# Fitting a nanobody to a HIT domain-containing protein

A protein surface that mixes oily and charged groups poses a chemical problem. A binder can gain by covering the hydrocarbon, but any charge it strips of water along the way needs a new partner. The site considered here, on a HIT domain-containing protein from Glaciecola, is such a mixture, with aromatic and aliphatic side chains lying among basic and acidic ones.

The target sequence: MKFELDQRLQNDSFFVYKLPLSQVRLINDRQFIWCVLIPEINNITEIIELNEAQQAALWQESAMLSRALQKGFYPDKLNVAAIGNIVSQLHVHHLCRFKVDIAWPAPVWGRQPMVGYEENKHGMLSEKISKLLKEQQSL

The starting binder, a nanobody of 116 residues: EVQLVESGGGLVQAGGSLRLFCAASGFTVEDYLLAWLRQAPGKRREWVALIIDVEPIMYADSVKDRFTISRDNAKNTVSLQMNSLKPEDTAIYFCARPLGRNRYLWGQGTQVTVSS

In silico complex, binder last:
């Protein structure tokens, strides 16, 4: 059965890279460097619904994404969270946080509206993240 | 040798404008995150603006809508356009390249003084 990405996740983000279990997408909010890791398994809403091998793969892929973001952007902190109160399809947020970012020190969820990237201005950022992820897979 | 050198500071009346420049040598500004920070007398060094790529670009709340960070890849420089200046903007302004783990490549700083 073909994986079906939630329409709201698709509309609010850009595809970046496919890992063995998950796809990585860039959230359409230029106020942050904000990715989501989405296991490509239908009808999963919680991490514990994955089997043990899938949970291990998810954490390995989260570590790959976290190292890519750290190497590429030198954030003050990474925030990693599974929320899902609006979109229940399992997606794990990975954000670079900077002390200068608009929400510091608060979590970003529920604070202000997203500010989308202007026409095609996400492309170079998406490509950089994709390259960094490819490098992580080669290690 | 890797260096950052700030210029463009000076004395300006409140409500005025200044443009700061940061010249980079030994690396290409296009390839790296670059920032402006400032340190007012008796205060901690604080972030002013961060340019990551074309976007995101981030600003401290206190300078939002008044300051603009930009790159000039041809001249290998980063600049900070400061408009509607206030006395509280008085500080030494530093250009920086983050290196990770709280390390930075720093410039020497340029003084901005805003008189009331």
């Amino acid at each position: 059965m073909k994986f079906e990405l939630d329409q709201r996740l698709q509309n609010d983000s850009f595809f970046v890279y496919k890992l063995p279990l998950s796809q990585v997408r860039l959230i359409n909010d230029r106020q942050f460097i904000w990715c989501v890791l989405i296991p490509e398994i239908n009808n999963i809403t919680e991490i514990i619904e994955l089997n043990e091998a899938q949970q291990a793969a998810l954490w390995q892929e989260s570590a790959m994404l976290s190292r890519a973001l750290q190497k590429g952007f030198y954030p003050d902190k990474l925030n990693v969270a599974a929320i899902g109160n609006i979109v229940s399809q399992l997606h794990v947020h990975h954000l670079c946080r900077f002390k200068v970012d608009i929400a510091w020190p608060a979590p970003v969820w529920g604070r202000q509206p997203m500010v989308g990237y202007e026409e095609n201005k996400h492309g170079m950022l998406s490509e950089k993240i994709s390259k960094l992820l490819k490098e992580q897979q080669s290690l | 040798e890797v260096q950052l050198v700030e210029s463009g500071g000076g004395l300006v009346q409140a409500g005025g404008s200044l443009r700061l420049f940061c010249a980079a040598s030994g690396f290409t500004v296009e390839d790296y995150l670059l920032a402006w920070l400032r340190q007012a007398p008796g205060k901690r060094r604080e972030w002013v603006a961060l340019i990551i790529d074309v976007e995101p670009i981030m600003y401290a709340d206190s300078v939002k809508d008044r300051f603009t960070i930009s790159r000039d890849n041809a001249k290998n420089t980063v600049s900070l356009q400061m408009n509607s200046l206030k006395p509280e903007d008085t500080a030494i302004y530093f250009c920086a390249r983050p290196l990770g783990r709280n390390r930075y490549l720093w410039g020497q700083g340029t003084q901005v003084t805003v008189s009331s």

All structures and binding effects described here are predicted by computation, and none is measured in a laboratory. Each mutant is made from the best design so far, the incumbent, and compared with it. Residues are numbered sequentially along each chain, without an antibody numbering scheme.

## L50V

Predicted affinity falls with L50V. In the starting design, L50 in the binder's CDR2 rests against target F98 and V100, but the mutant cannot be placed on the target with confidence. Valine is shorter and branches closer to the backbone, so it may fail to reach this hydrophobic patch.

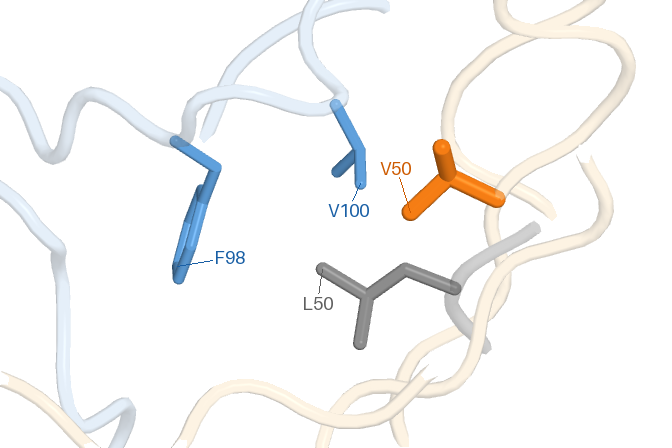
Binder L50V beside target F98 and V100, with the old side chain in gray, the new one in orange and target residues in blue. Dashes in these pictures mark polar contacts in a single prediction; the description keeps to bonds found in a majority of the models.

## L50H

L50H also underperforms in silico. Again no reliable binding arrangement emerges, so there are no new contacts to inspect. Histidine offers bulk, but it is flat and polar. Together with valine, it suggests that target F98 and V100 favor both the reach and the oily character of leucine, which stays.

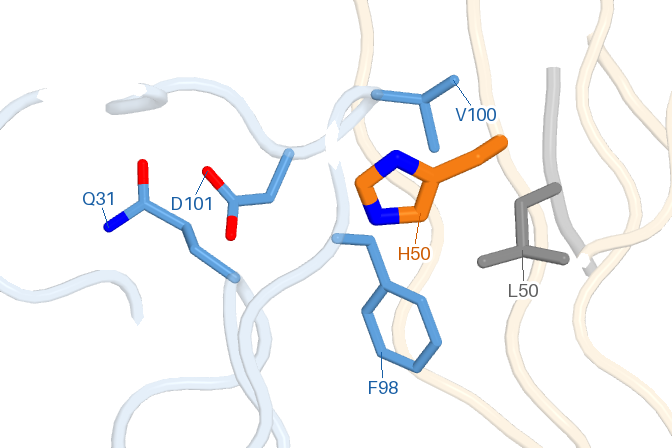
Binder L50H with target Q31, F98, V100 and D101.

## L33P

L33P, in CDR1, raises predicted affinity, and this mutant becomes the incumbent. The leucine lies against target F73 and F98, whereas proline keeps F73 and trades F98 for Y74. Elsewhere, binder V54 picks up target M124, and binder Y104 forms a hydrogen bond to target D76. Proline is compact and restricts the backbone, which may help the loop settle against the aromatic rings.

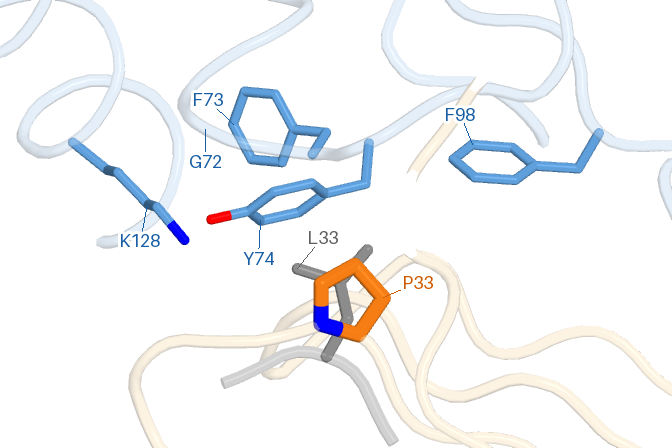
Binder L33P among target G72, F73, Y74, F98 and K128.

## P33E/Y104A

With P33E/Y104A, predicted affinity falls steeply. The substitutions remove the proline that meets target F73 and Y74, along with the CDR3 tyrosine that bonds to target D76, and the modelled complex becomes uncertain. A carboxylate could be costly to bury against aromatic rings, but this mutant cannot separate the two effects.

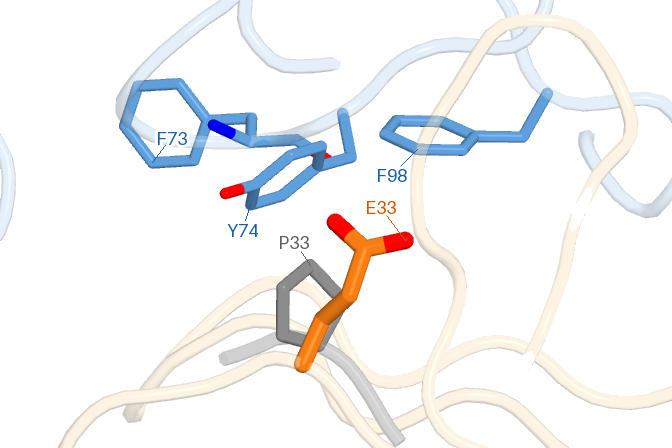
The binder's P33E substitution with target F73, Y74 and F98.

## D31E

D31E is predicted to be harmless, with no real gain, so the incumbent stays. This CDR1 aspartate only grazes target K128, and glutamate does the same. Lengthening an acid near a lysine does not guarantee a salt bridge.

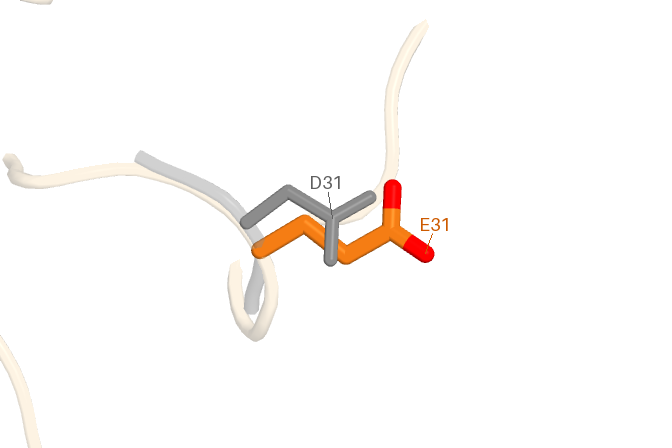
Binder D31E, with no target residue near enough to be drawn.

## P33F

P33F underperforms by a wide margin in silico. Proline's contacts with target F73 and Y74 give way to a complex too uncertain to interpret. Although phenylalanine is chemically similar to those neighbors, the pocket may lack room for it, or the loop may depend on proline's backbone constraint. Either reading fits proline's advantage over leucine.

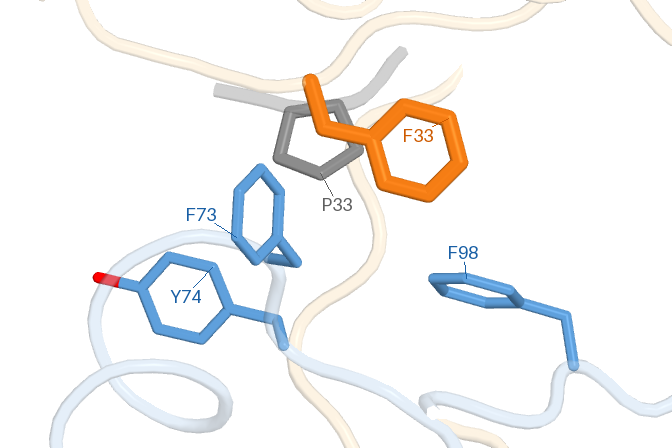
Binder P33F next to target F73, Y74 and F98.

## P33E/Y104L

The pair P33E/Y104L is predicted to be very harmful. The binder again gives up the side chains that meet target F73, Y74 and D76, and it finds no convincing placement. Leucine at binder position 104 thus fails to rescue the glutamate mutant. Suspicion falls on the shared P33E, though it is never tested alone.

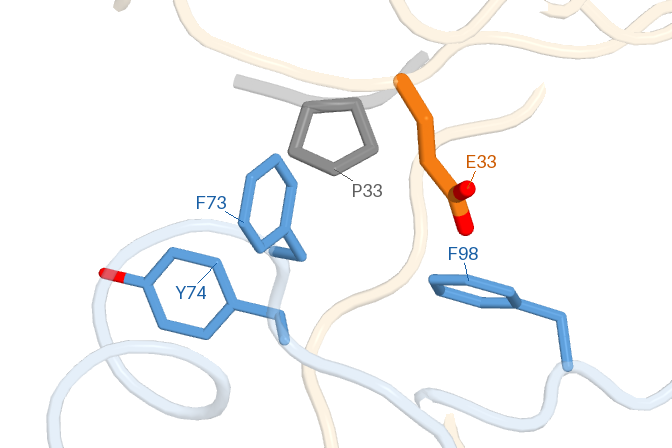
Binder P33E, from the P33E/Y104L mutant, with target F73, Y74 and F98.

## D31G

Predicted affinity holds steady with D31G, and the substitution is not kept. Where aspartate brushes target K128, glycine makes a hydrogen bond to it through the binder's backbone. Since aspartate, glutamate and glycine all fare alike, the side chain here probably contributes little.

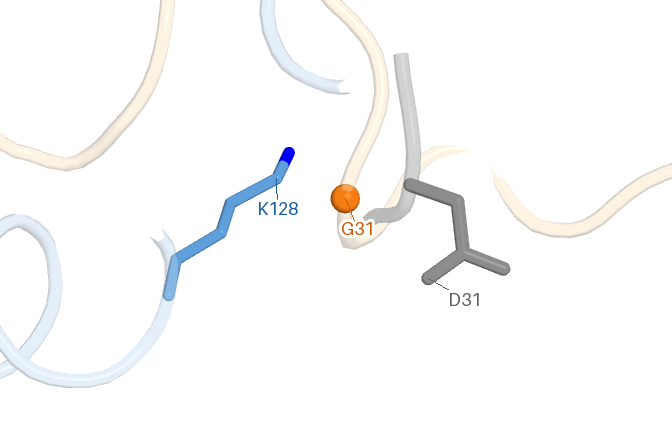
Binder D31G and target K128.

## E55K

Reversing a CDR2 charge with E55K lowers predicted affinity. In the incumbent, binder E55 forms salt bridges with target R30 and K121 and lies along Y117. Lysine instead bonds to the backbone of target R30 and leans on F32 and I33, while binder P56 loses its contact with target I33.

A new salt bridge between binder D53 and target K128 is not enough to compensate. The likely cost is the loss of an acid well placed between basic target residues.

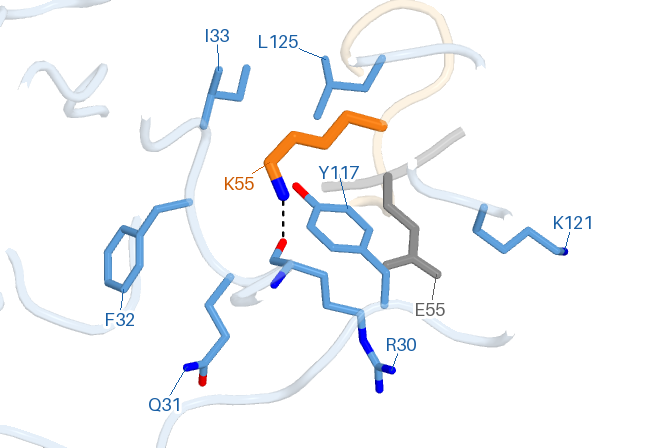
Binder E55K with target residues including R30, F32, I33, Y117 and K121.

## P56V

Predicted affinity rises sharply with P56V, making this mutant the new incumbent. The CDR2 proline touches target F32 and I33, while valine touches I33 and Y117. Binder V54 loses target M124, and binder E55 no longer nestles against target R30, so the gain comes despite some lost packing.

Valine's branched hydrocarbon may fit this spot better, or removing proline may let the backbone relax. Proline is favored over leucine in CDR1 and loses to valine here, so its value depends on the local setting.

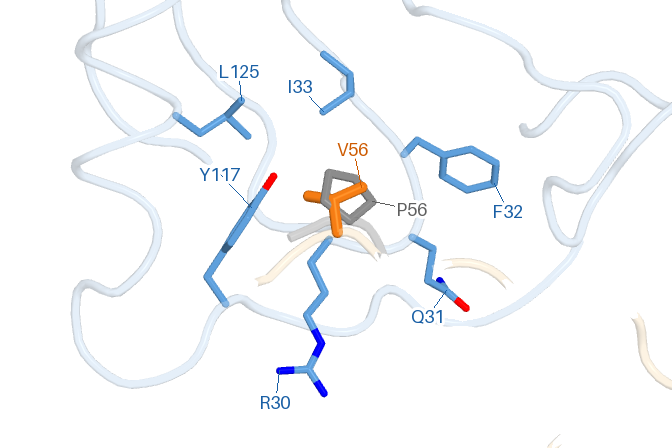
Binder P56V with target residues including R30, F32, I33 and Y117.

## P98V

In CDR3, P98V is predicted to be harmful. Both proline and valine make only glancing contact with target Y74, and the differences appear elsewhere. The backbones of binder R101 and N102 gain hydrogen bonds to target D76, and binder D53 meets target L125. Meanwhile binder W47 and N102 lose their contacts with target K99, and binder V56 parts from target Y117.

Such scattered changes suggest that this proline shapes the loop and thereby affects how the whole nanobody sits. It stays in place.

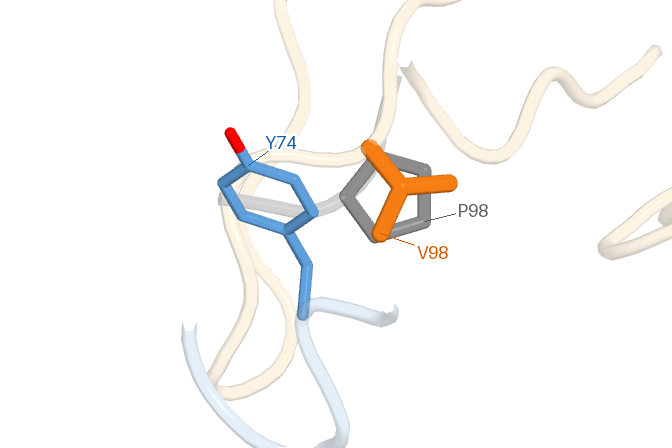
Binder P98V near target Y74.

## R101K

R101K performs about as well as the incumbent in silico and is not adopted. Binder R101, in CDR3, shares a backbone-to-backbone hydrogen bond with target P75, which lysine only skims. The positive charge is preserved, and that bond appears to be dispensable.

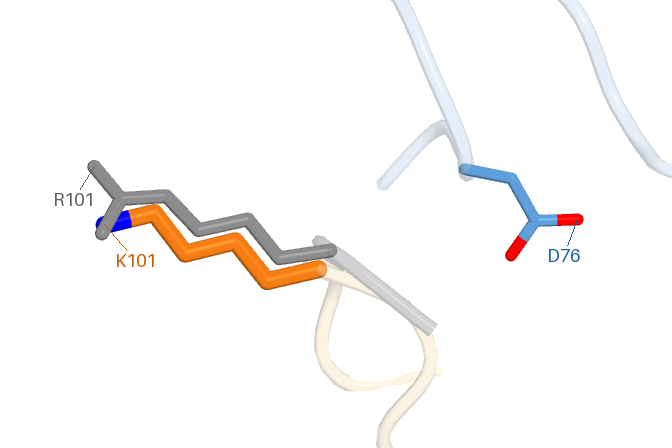
Binder R101K with target D76.

## M58Q/L99I

M58Q/L99I brings a large fall in predicted affinity. Binder M58, in CDR2, lies across target F98, V100 and D101. Glutamine keeps D101 but turns toward target Q31 and I102, hydrogen bonding to their backbones. In CDR3, binder L99 has a faint contact with target Y74, and isoleucine has no consistent partner.

Other contacts shift as well. Binder P33 reaches target F98, binder W47 leaves target K99 for I102 and the backbone of V100, and binder N102 loses its bond to target K99. Withdrawing methionine from the hydrophobic patch plausibly costs more than the new hydrogen bonds repay, but neither substitution is tested alone.

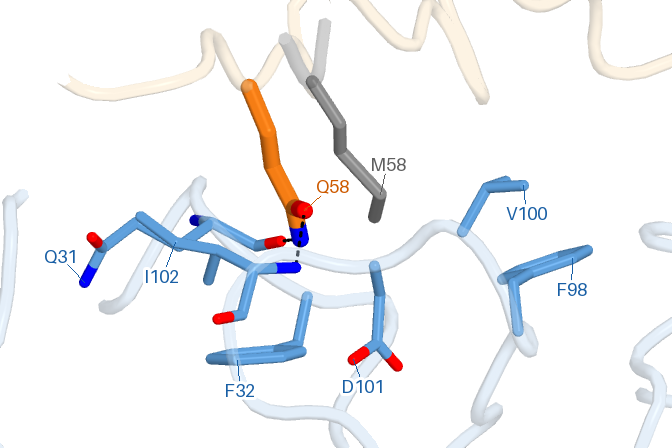
The binder's M58Q substitution among target Q31, F32, F98, V100, D101 and I102.

## I57K/Y104F

The I57K/Y104F mutant outperforms the incumbent in silico, and both substitutions are carried forward. Binder position 57, in CDR2, has no lasting contact with the target as either isoleucine or lysine. At binder position 104, removing the hydroxyl ends the hydrogen bond to target D76 and leaves phenylalanine without a regular target partner.

Binder V56 gains contact with target R30, while binder W47 loses target K99. These changes do not readily explain the improvement, and this mutant alone cannot say which substitution is responsible.

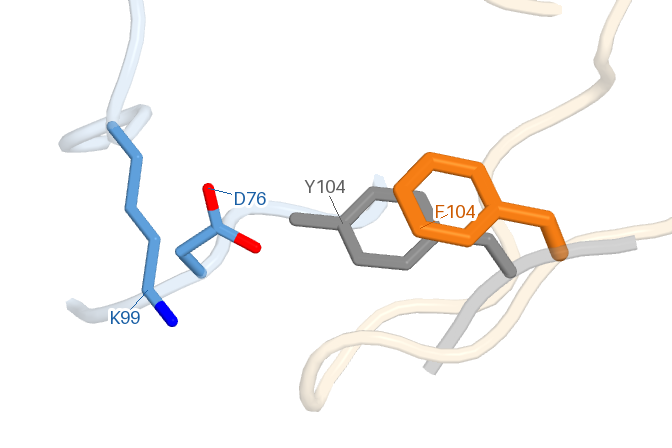
The binder's Y104F substitution with target D76 and K99.

## E55W

E55W underperforms in silico. The incumbent's glutamate forms a salt bridge with target R30, bonds to the backbone of E118, and fits against Y117, E118 and K121. Tryptophan retains only the contacts with Y117 and K121, and binder V56 slips away from target R30. A large ring apparently cannot replace the carboxylate's polar interactions.

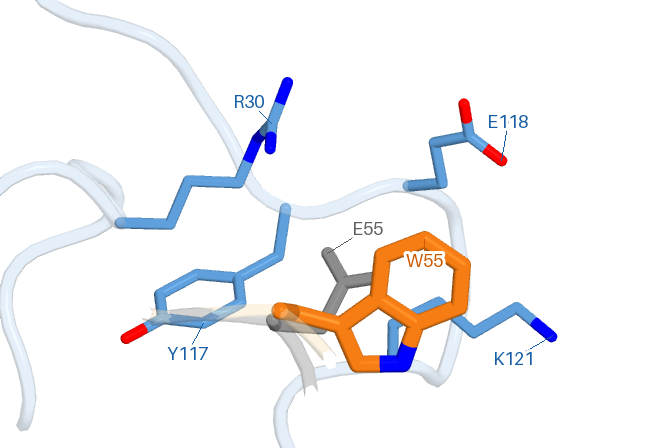
Binder E55W with target R30, Y117, E118 and K121.

## R101K with K57 and F104 present

Made in the current incumbent, R101K again leaves predicted affinity essentially unchanged. Arginine and lysine both have only marginal contact with target P75. The model also brings binder E55 near the like-charged target E118, with no evident net penalty. Arginine is retained.

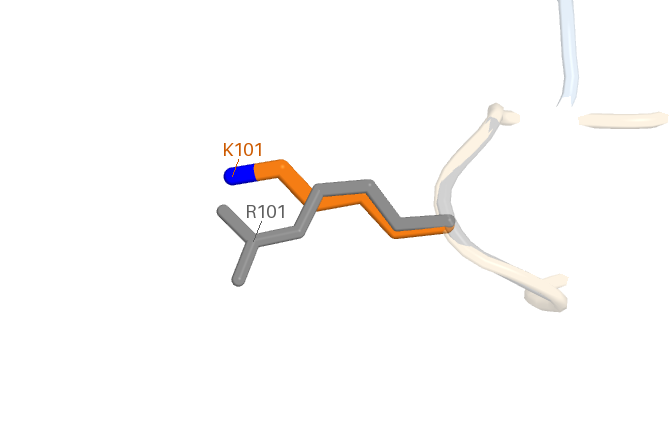
Binder R101K, with no target residue close enough to appear.

## E55Y

E55Y is predicted to be harmful. Tyrosine touches target K121 and hydrogen bonds to it, but gives up glutamate's salt bridge to R30 and its contacts with Y117 and E118. Binder V56 also loses target R30. Lysine, tryptophan and tyrosine all fall short here, which points to a preference for negative charge beside the target's arginine.

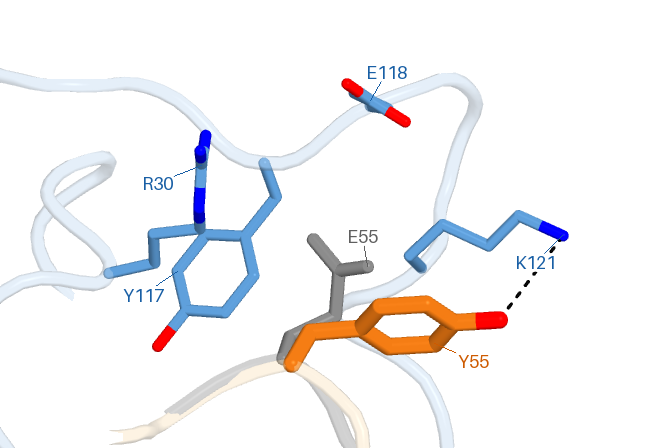
Binder E55Y with target R30, Y117, E118 and K121.

## K57I

The reversion K57I makes little difference to predicted affinity, so the incumbent stands. Neither side chain engages the target consistently, and binder V56 loses its contact with target R30 at no clear cost.

This mutant keeps Y104F without I57K, so it suggests that Y104F supplies most of the pair's earlier gain. An effect on the shape of CDR3 is possible, but the contacts leave the reason open.

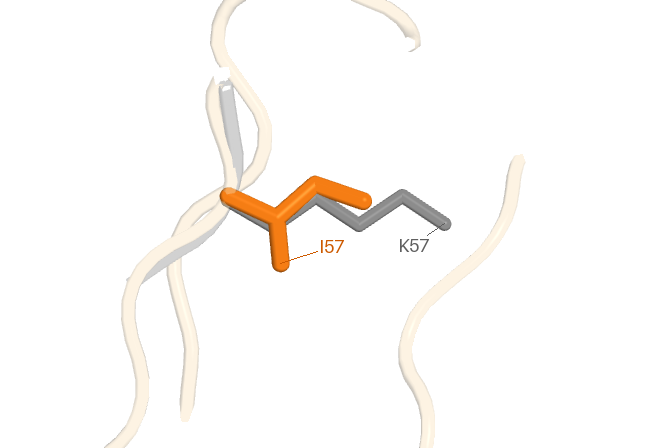
Binder K57I, with no target residue within drawing range.

## The design with L33P/P56V/I57K/Y104F

The best design overall carries L33P/P56V/I57K/Y104F. It far outperforms the starting nanobody in silico, and its interface is modelled with confidence.

Its sequence: EVQLVESGGGLVQAGGSLRLFCAASGFTVEDYPLAWLRQAPGKRREWVALIIDVEVKMYADSVKDRFTISRDNAKNTVSLQMNSLKPEDTAIYFCARPLGRNRFLWGQGTQVTVSS

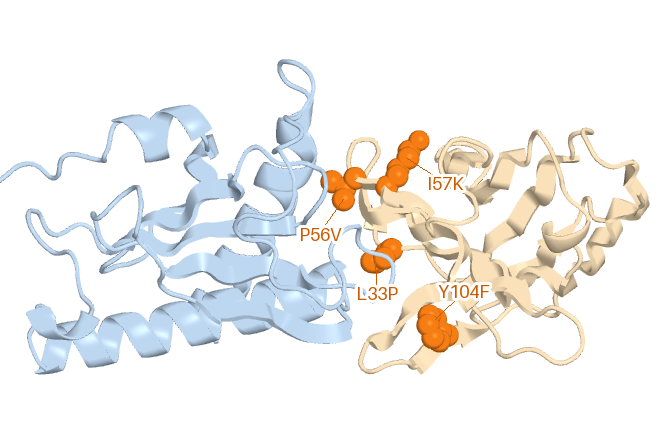
The whole final complex, with the target in pale blue, the binder in pale orange and the side chains of L33P/P56V/I57K/Y104F as orange spheres.

## What this target wants from a binder

The predictions favor a hydrophobic core supplied mostly by CDR2. Binder L50 and M58 cover target F98 and V100, framework W47 joins them at V100, and binder I52 spans target I33, F73 and F98. W47 and I52 are never varied, so their importance is inferred from contacts alone. Shorter or more polar replacements for L50 are disfavored, and M58 is best kept, although the evidence there comes from a double mutant.

Around that core, the models prefer compact nonpolar residues: proline at binder position 33 against target F73 and Y74, and valine at binder position 56 against target I33 and Y117. A bulky ring at binder position 33 is predicted to be very harmful, and an acid there is suspect. Binder position 55 favors glutamate, paired with target R30, over the basic and aromatic alternatives tried.

At the margins, binder positions 31, 57 and 101 tolerate the substitutions tested. In CDR3, the predictions favor keeping P98 and having phenylalanine at position 104, even though neither makes much contact with the target. They give little reason to chase extra hydrogen bonds at the expense of the hydrophobic core or the salt bridge to target R30.